# Tuning a minibinder against a GntR family transcriptional regulator

Target sequence: MTDPAAARPRAEGGAPDEGRNLTASIVNDLGLAIVTQSYRADQPFPTEAELCQRYDASRPVLREAVKMLTAKGLLLARKRAGTVVQPEGSWNLLDPDVLRWMLQRDFSIDLLIDFTEIRMSIEPRAATLAAHSATGPQRRAISEAIQRMFAADQGEGDALDADIAFHVAVLEASNNRFMRQFTGLVETTLRFSIRRTNEYKGVPRASARDHKRVADAILAGEPAVAGARMSDLIRGALELLLVAGKHPLRP

Starting minibinder: MSKELHEKIVLTLLHRSTDAKYIVEYLRKLDDQGKSDEEIKNTFIKMLKLGVSDKKQVDEFAASQ

Folding the sequences together gives this model.
Amino acid sequence: MTDPAAARPRAEGGAPDEGRNLTASIVNDLGLAIVTQSYRADQPFPTEAELCQRYDASRPVLREAVKMLTAKGLLLARKRAGTVVQPEGSWNLLDPDVLRWMLQRDFSIDLLIDFTEIRMSIEPRAATLAAHSATGPQRRAISEAIQRMFAADQGEGDALDADIAFHVAVLEASNNRFMRQFTGLVETTLRFSIRRTNEYKGVPRASARDHKRVADAILAGEPAVAGARMSDLIRGALELLLVAGKHPLRP
Amino acid sequence: MSKELHEKIVLTLLHRSTDAKYIVEYLRKLDDQGKSDEEIKNTFIKMLKLGVSDKKQVDEFAASQ
């Protein structure tokens, strides 16, 4: 097992802007270390002084990083016992940083299945609402994402960025304040696969057409059709994962 | 087939087609027939280059092999 501190970058103190960059760097480094079990709930967590020394950071910078990790459910401040690592059941998986760290920990078809079940619960309804209430600018954003997807299917531009842009645009166009909170989670999960598929560049993608069917229903103001088509789209991803994981298909 | 190859196939397919499960099912049949990881990988790349994406196309590809 690698020493938790041995491979971590040391940051230098400096101007306030460098301190904010340092805080974000510490949050990412320490958060990943907690999720990957370099710091475990059944072990003492380093003191503030030890962490300041490891990261070459001021106390305010480190306290802010610990506060952010506490808000994500990874840490808990105890009065006399100091800061402790929380069990996995306390981690906020709806936080995009936490989800990203979980995906980096190890490949998990089951984690992707669980997340795709949430997409099935949310994105079809978002498409229904978008067909009902998307504004002019929101309709344009959806149309532009589809145009980017067709360009990417022809080898021009980034197919996954276009796919992300489409799903984010639909969530935004739902005009539901809670559904908008899922854009970061959708982006995080979809972006995960781009790093795993780069070696197959130049292979045609056939995804733009299926996404256009959803967009067309939204732009035509057909809520039930938009929802059903988005459900079909997400179900395809879910069925792939279920088959790959050797799970029975679900209703 | 090895865990590494399987995971790469799944992630590659996750964002490509709504019927991608049929590709996984076909590749799994090749594995059951004793094909090596290299043979399965080469078949997968060939299917991707040919644009194989739905059940009919998978069946037509399989029949051509």
């Amino acid at each position: 097992m690698t020493d938790p501190a041995a491979a971590r970058p040391r940051a230098e103190g400096g101007a306030p802007d460098e301190g904010r960059n340092l805080t974000a760097s510490i949050v990412n480094d320490l958060g990943l270390a907690i999720v990957t079990q370099s710091y475990r709930a059944d072990q003492p967590f380093p003191t503030e002084a030890e962490l300041c020394q490891r990261y070459d950071a001021s106390r305010p910078v480190l306290r802010e990083a610990v506060k952010m990790l506490t808000a994500k459910g990874l840490l808990l401040a105890r009065k006399r016992a100091g800061t402790v690592v929380q069990p996995e059941g306390s981690w906020n998986l709806l936080d995009p940083d936490v989800l990203r760290w979980m995906l980096q920990r190890d490949f998990s078809i089951d984690l992707l299945i669980d997340f795709t079940e949430i997409r099935m619960s949310i994105e079809p309804r978002a498409a229904t609402l978008a067909a009902h209430s998307a504004t002019g600018p929101q309709r344009r954003a959806i149309s532009e994402a589809i145009q980017r997807m067709f360009a990417a299917d022809q080898g021009e531009g980034d197919a996954l960025d276009a796919d992300i842009a489409f799903h984010v645009a639909v969530l935004e166009a739902s005009n539901n304040r809670f559904m908008r909170q899922f854009t970061g989670l959708v982006e995080t999960t979809l972006r995960f696969s781009i790093r795993r598929t780069n070696e197959y560049k130049g292979v045609p993608r056939a995804s733009a057409r299926d996404h256009k069917r959803v967009a067309d229903a939204i732009l035509a103001g057909e809520p039930a059709v938009a929802g059903a088509r988005m459900s079909d789209l997400i179900r395809g991803a879910l069925e792939l994962l279920l088959v790959a994981g050797k799970h029975p298909l679900r209703p | 087939m090895s865990k590494e190859l399987h995971e790469k196939i799944v992630l590659t397919l996750l964002h490509r087609s709504t019927d991608a499960k049929y590709i996984v099912e076909y590749l799994r049949k090749l594995d059951d027939q004793g094909k090596s990881d290299e043979e399965i990988k080469n078949t997968f790349i060939k299917m991707l280059k040919l644009g194989v994406s739905d059940k009919k196309q998978v069946d037509e590809f399989a029949a051509s092999q």

Every structure and outcome described here was predicted by computation, not measured.

## 1. V24E + K49V

This mutant was inferior to the starting design by the score and yielded no reliable model of the complex. Binder V24, in helix 2, had rested against target L240, V243 and A244, a nonpolar patch probably ill suited to a charged glutamate. K49, in helix 3, had only grazed target V203.

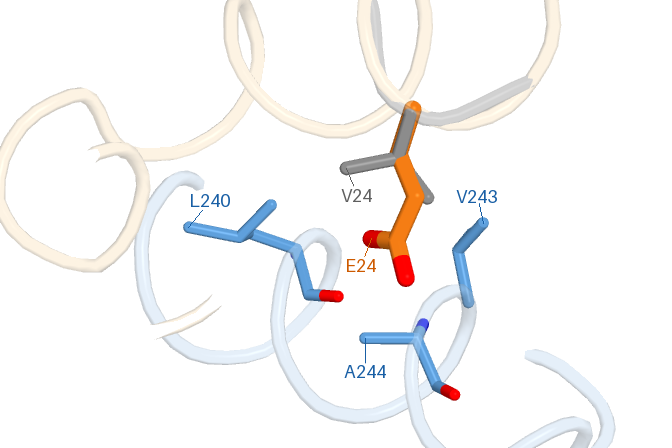
V24E overlaid on the earlier pose near target L240, V243 and A244, with the old side chain gray, the new one orange and the target blue. Only one of the repeated predictions is pictured each time, with dashes for its possible hydrogen bonds; only those that persist from model to model count as bonds in the text.

## 2. K8R + K21D

The predicted effect was negative, and the binder's placement was uncertain. Binder K8, in helix 1, and K21, in helix 2, had formed salt bridges with target E199 and E239, respectively. Arginine preserved the charge, whereas aspartate reversed it and may have repelled E239.

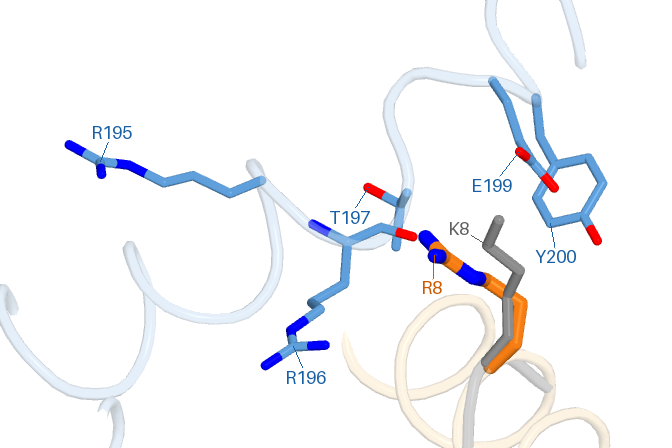
K8R overlaid on the earlier pose near target E199 and Y200.

## 3. L11D + E25I

By the score, this pair was inferior, with no dependable pose. Binder L11 had packed against target F107, F192, S193 and R196, and E25 against V243. Stripping water from an aspartate among aromatic rings was a plausible cost.

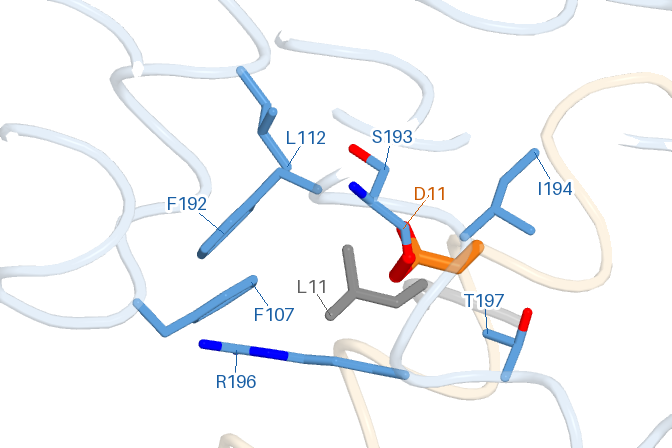
L11D near target F107, F192, S193 and R196.

## 4. K8A + L11V + L13K + L48I

These mutations had a negative predicted effect and left the pose unresolved. Alanine could not keep the salt bridge to target E199, valine shortened the side chain facing target F107, and lysine put a charge where L13 had met target L240. Binder L48 had touched target V203. No single cause could be identified.

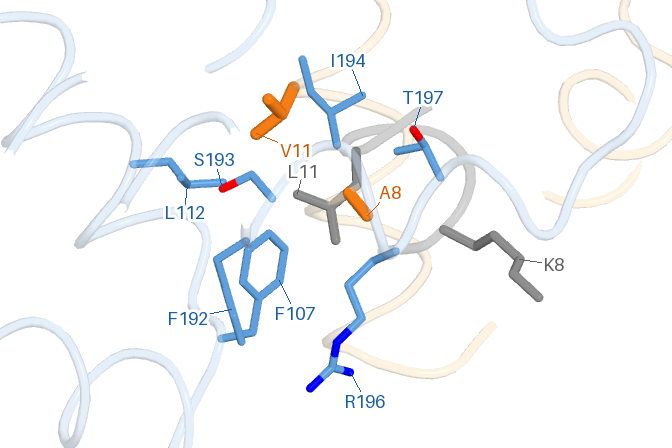
L11V and K8A with target F107, F192, S193 and R196.

## 5. H6L + K8F

This mutant was far superior by the score and became the running best. In helix 1, H6 had hydrogen-bonded to the backbone of target A244, while L6 packed against target I109. F8 gave up the lysine's salt bridge to target E199 but stayed against Y200. Nonpolar packing apparently outweighed the lost polar contacts, although neither mutation was tested alone.

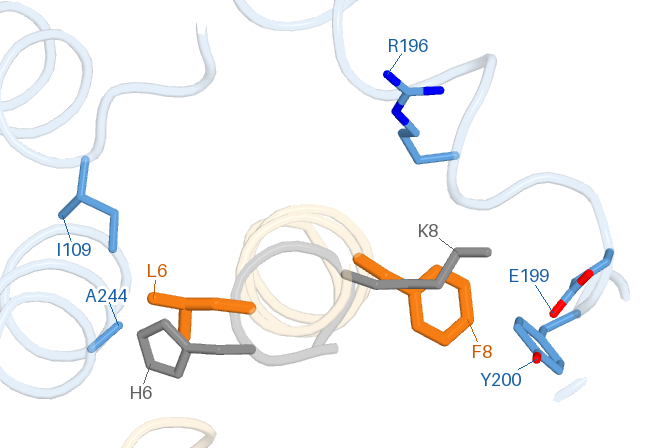
K8F and H6L with target I109, E199, Y200 and A244.

## 6. F8W + V10I + R16G + S53Q

The predicted effect relative to the running best was negative. Binder W8 added a hydrogen bond to the backbone of target R196, I10 reached beyond target F107 to I109 and A244, and Q53 met target A206. G16, however, lost the backbone hydrogen bond to target S207. Glycine's flexibility may have loosened the end of helix 1.

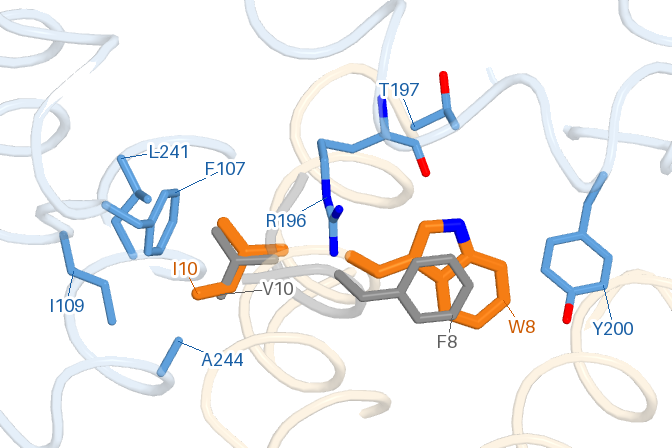
V10I and F8W with target F107, I109, R196, Y200 and A244.

## 7. R16H + T18V + R28L + E39Q

Superior by the score, this mutant became the running best. R28, in helix 2, had sat near the like charge of target K246, whereas L28 packed against target V243 and H247, plausibly relieving repulsion. In the preceding loop, V18 held target D210 through a backbone hydrogen bond, which needs no threonine hydroxyl. H16 only brushed the target, and position 39 made no lasting contact before or after. Binder M1, K3 and L6 also gained contacts at target L249 and R250.

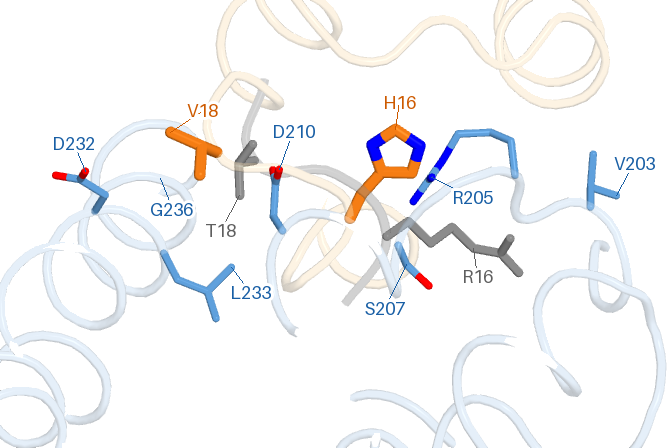
T18V and R16H with target R205, S207, D210 and D232.

## 8. K3V + F8I

The predicted effect was neutral, and the mutations were not kept. Binder V3 packed against target F107 and L249 as lysine had, and I8 replaced phenylalanine against target Y200. Neither the charge nor the ring seemed essential.

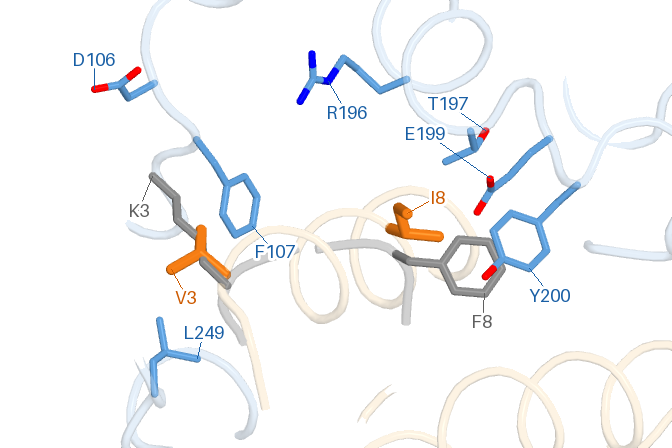
K3V and F8I with target F107, Y200 and L249.

## 9. L13A + S53V

The predicted effect was positive, making this the running best. Binder residue 13 barely reached target L240 as either leucine or alanine. In the loop after helix 3, V53 exchanged serine's hydrogen bond to target R209 for packing against A206. Binder L14 gained contacts with target A237 and L240, H16 hydrogen-bonded to target Y200, and F8 moved from Y200 to T197. The smaller alanine may have let helix 1 settle differently, but its contribution was not isolated.

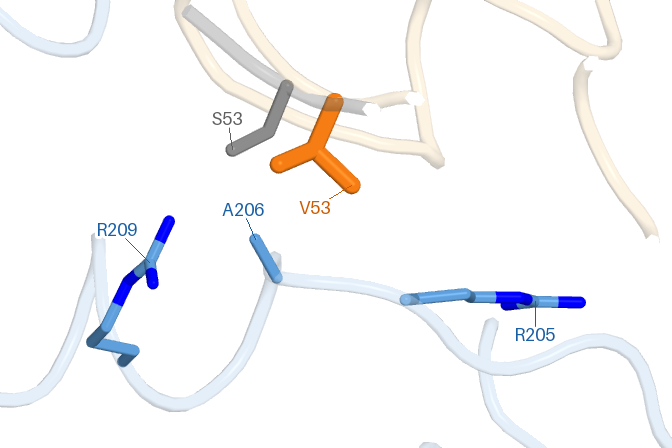
S53V with target R205, A206 and R209.

## 10. F8L + D19G

This mutant was comparable by the score and was set aside. Binder L8 lay against target Y200 instead of T197, and loop position 19 had no persistent target contact in either form. Binder I45 gained packing on Y200, perhaps offsetting the loss of H16's hydrogen bond to it.

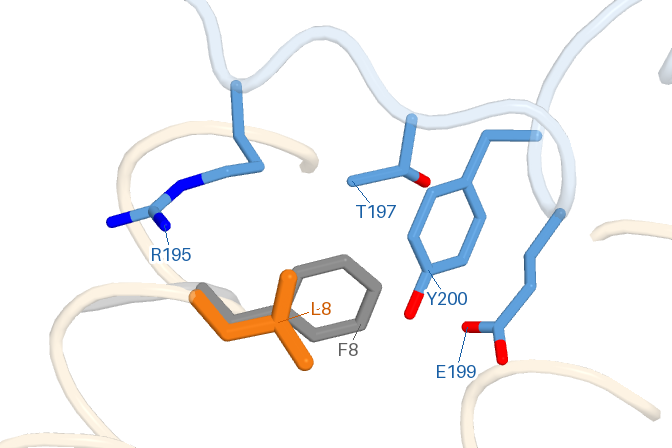
F8L with target T197 and Y200.

## 11. K3E + E7R + L14Q + L28M

The predicted effect was strongly negative, and no trustworthy pose emerged. Binder L14 had nestled among target A237, L240 and L241, where a polar amide would probably fit poorly. K3 and E7, both against target F107, also reversed their charges, and L28 had packed against target V243 and H247, so the loss could have had several sources.

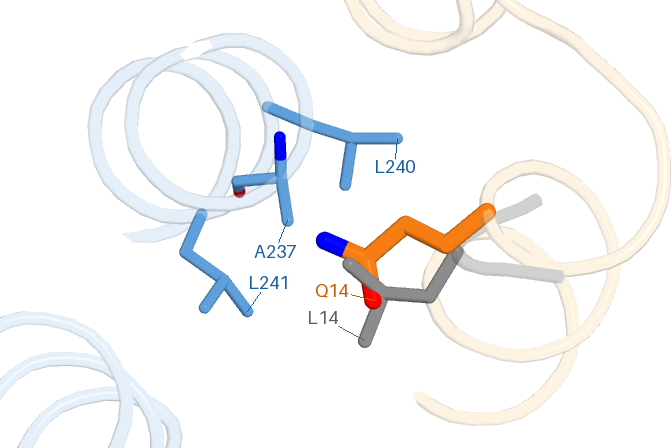
L14Q overlaid on the earlier pose near target A237, L240 and L241.

## 12. H15T + L48W

This combination was inferior by the score. Binder H15 had hydrogen-bonded to target D163 and packed against S193; the shorter threonine contacted I194 and R205 instead. W48 kept leucine's contacts with target Y200 and V203 and extended to R205. Binder H16 lost its hydrogen bonds to target Y200 and A206, suggesting that the mutations disturbed the fit around this loop.

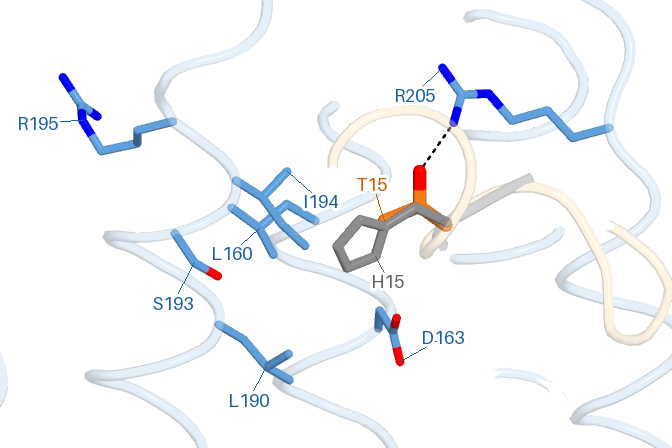
H15T with target D163, S193, I194 and R205.

## 13. L11Y + H15Y

The score was essentially unchanged, so the running best stood. Binder Y11 kept target F107 and S193 and also reached L112, R196 and T197. Y15 traded the hydrogen bond to target D163 for packing against L190 and I194. There was evidently room for larger rings, but the added contacts brought no net predicted gain.

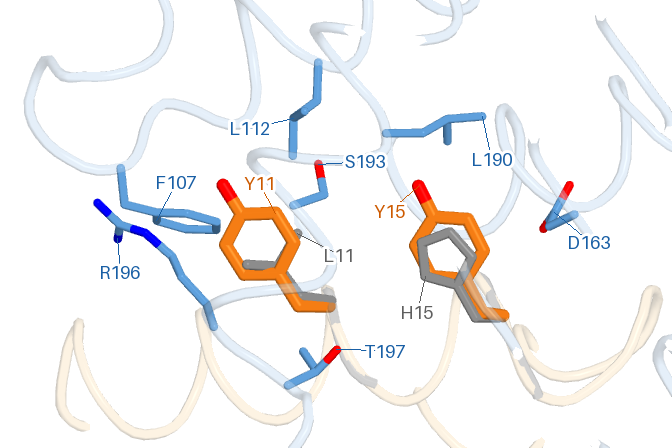
H15Y and L11Y with target F107, L112, D163, L190 and S193.

## 14. A20L + K49N

By the score, this mutant was far inferior. Binder position 20, in helix 2, still only skimmed target L240. Whereas K49 had been peripheral, N49 hydrogen-bonded to target Y200, while binder T12 and H16 lost their contacts with that tyrosine. Competition for Y200 was possible, but the contacts did not clearly explain so large a drop.

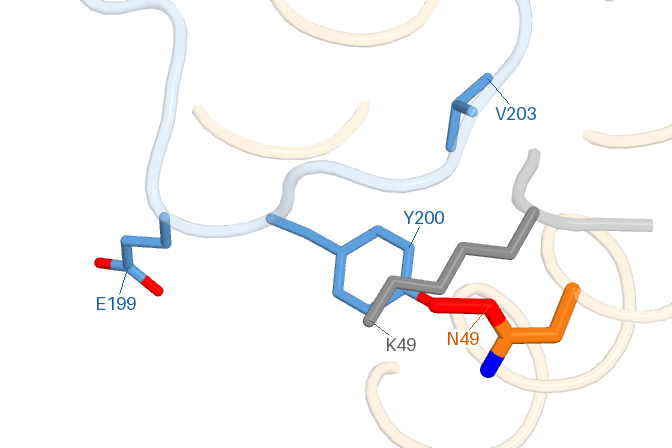
K49N with target E199, Y200 and V203.

## 15. F8N + L14E + E25R + K41R

Together these had a large negative predicted effect. Binder E14 formed a salt bridge with target R119 but lost leucine's packing on L240 and L241, probably a poor exchange. N8 shifted from target T197 to Y200, while R25 kept the contact with target V243 and R41 the salt bridge to E199.

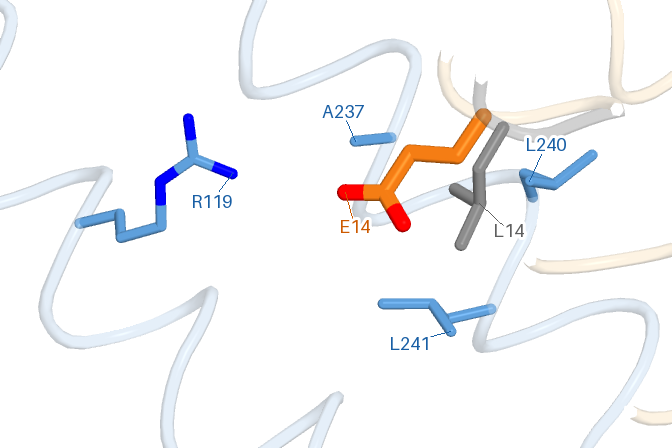
L14E with target R119, A237, L240 and L241.

## 16. L14F + L28W

The mutant proved far inferior by the score. Binder F14 touched the same target residues as leucine, A237, L240 and L241, and W28 shifted from target V243 to A244 while keeping H247. Binder V10 lost target L240, and K41 lost its salt bridge to target E199. The bulkier rings may have pushed the helices out of place.

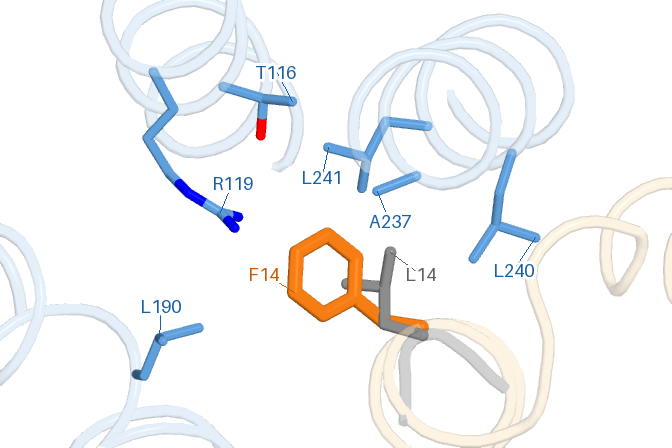
L14F with target A237, L240 and L241.

## The final design

The best design overall was mutant 9, carrying H6L + K8F + L13A + R16H + T18V + R28L + E39Q + S53V. It was far superior to the start by the score, and its interface was predicted with confidence.

Final sequence: MSKELLEFIVLTALHHSVDAKYIVEYLLKLDDQGKSDEQIKNTFIKMLKLGVVDKKQVDEFAASQ

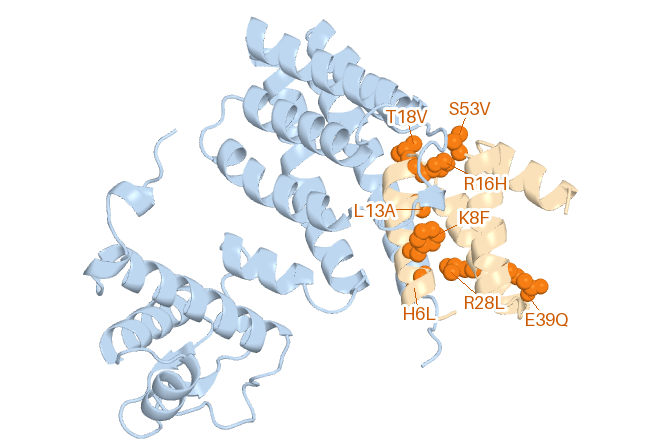
The final complex, with the target pale blue, the binder pale orange and the side chains changed from the start as orange spheres.

## What the predictions favored

The predictions favored a largely nonpolar face on helix 1: binder L6 against target I109, V10 and L11 against F107, and L14 among A237, L240 and L241. Position 8 accepted phenylalanine, isoleucine or leucine, and positions 11 and 15 tolerated tyrosine together. Binder V24 and L28 covered target L240, V243 and H247, while L48 and V53 met Y200, V203 and A206.

Polar contacts completed the modelled interface. Binder H15 and H16 hydrogen-bonded to target D163 and Y200, the backbone at positions 16 and 18 engaged target A206, S207 and D210, and binder K21 and K41 paired with target E239 and E199.

The predictions disfavored mutants with an acid at binder position 11, 21 or 24, glycine at 16, or a polar or aromatic replacement for L14. Because mutations were always tested in groups, these preferences remained inferences. Overall, moderately sized hydrophobic side chains that preserved the surrounding contacts fared better than added bulk.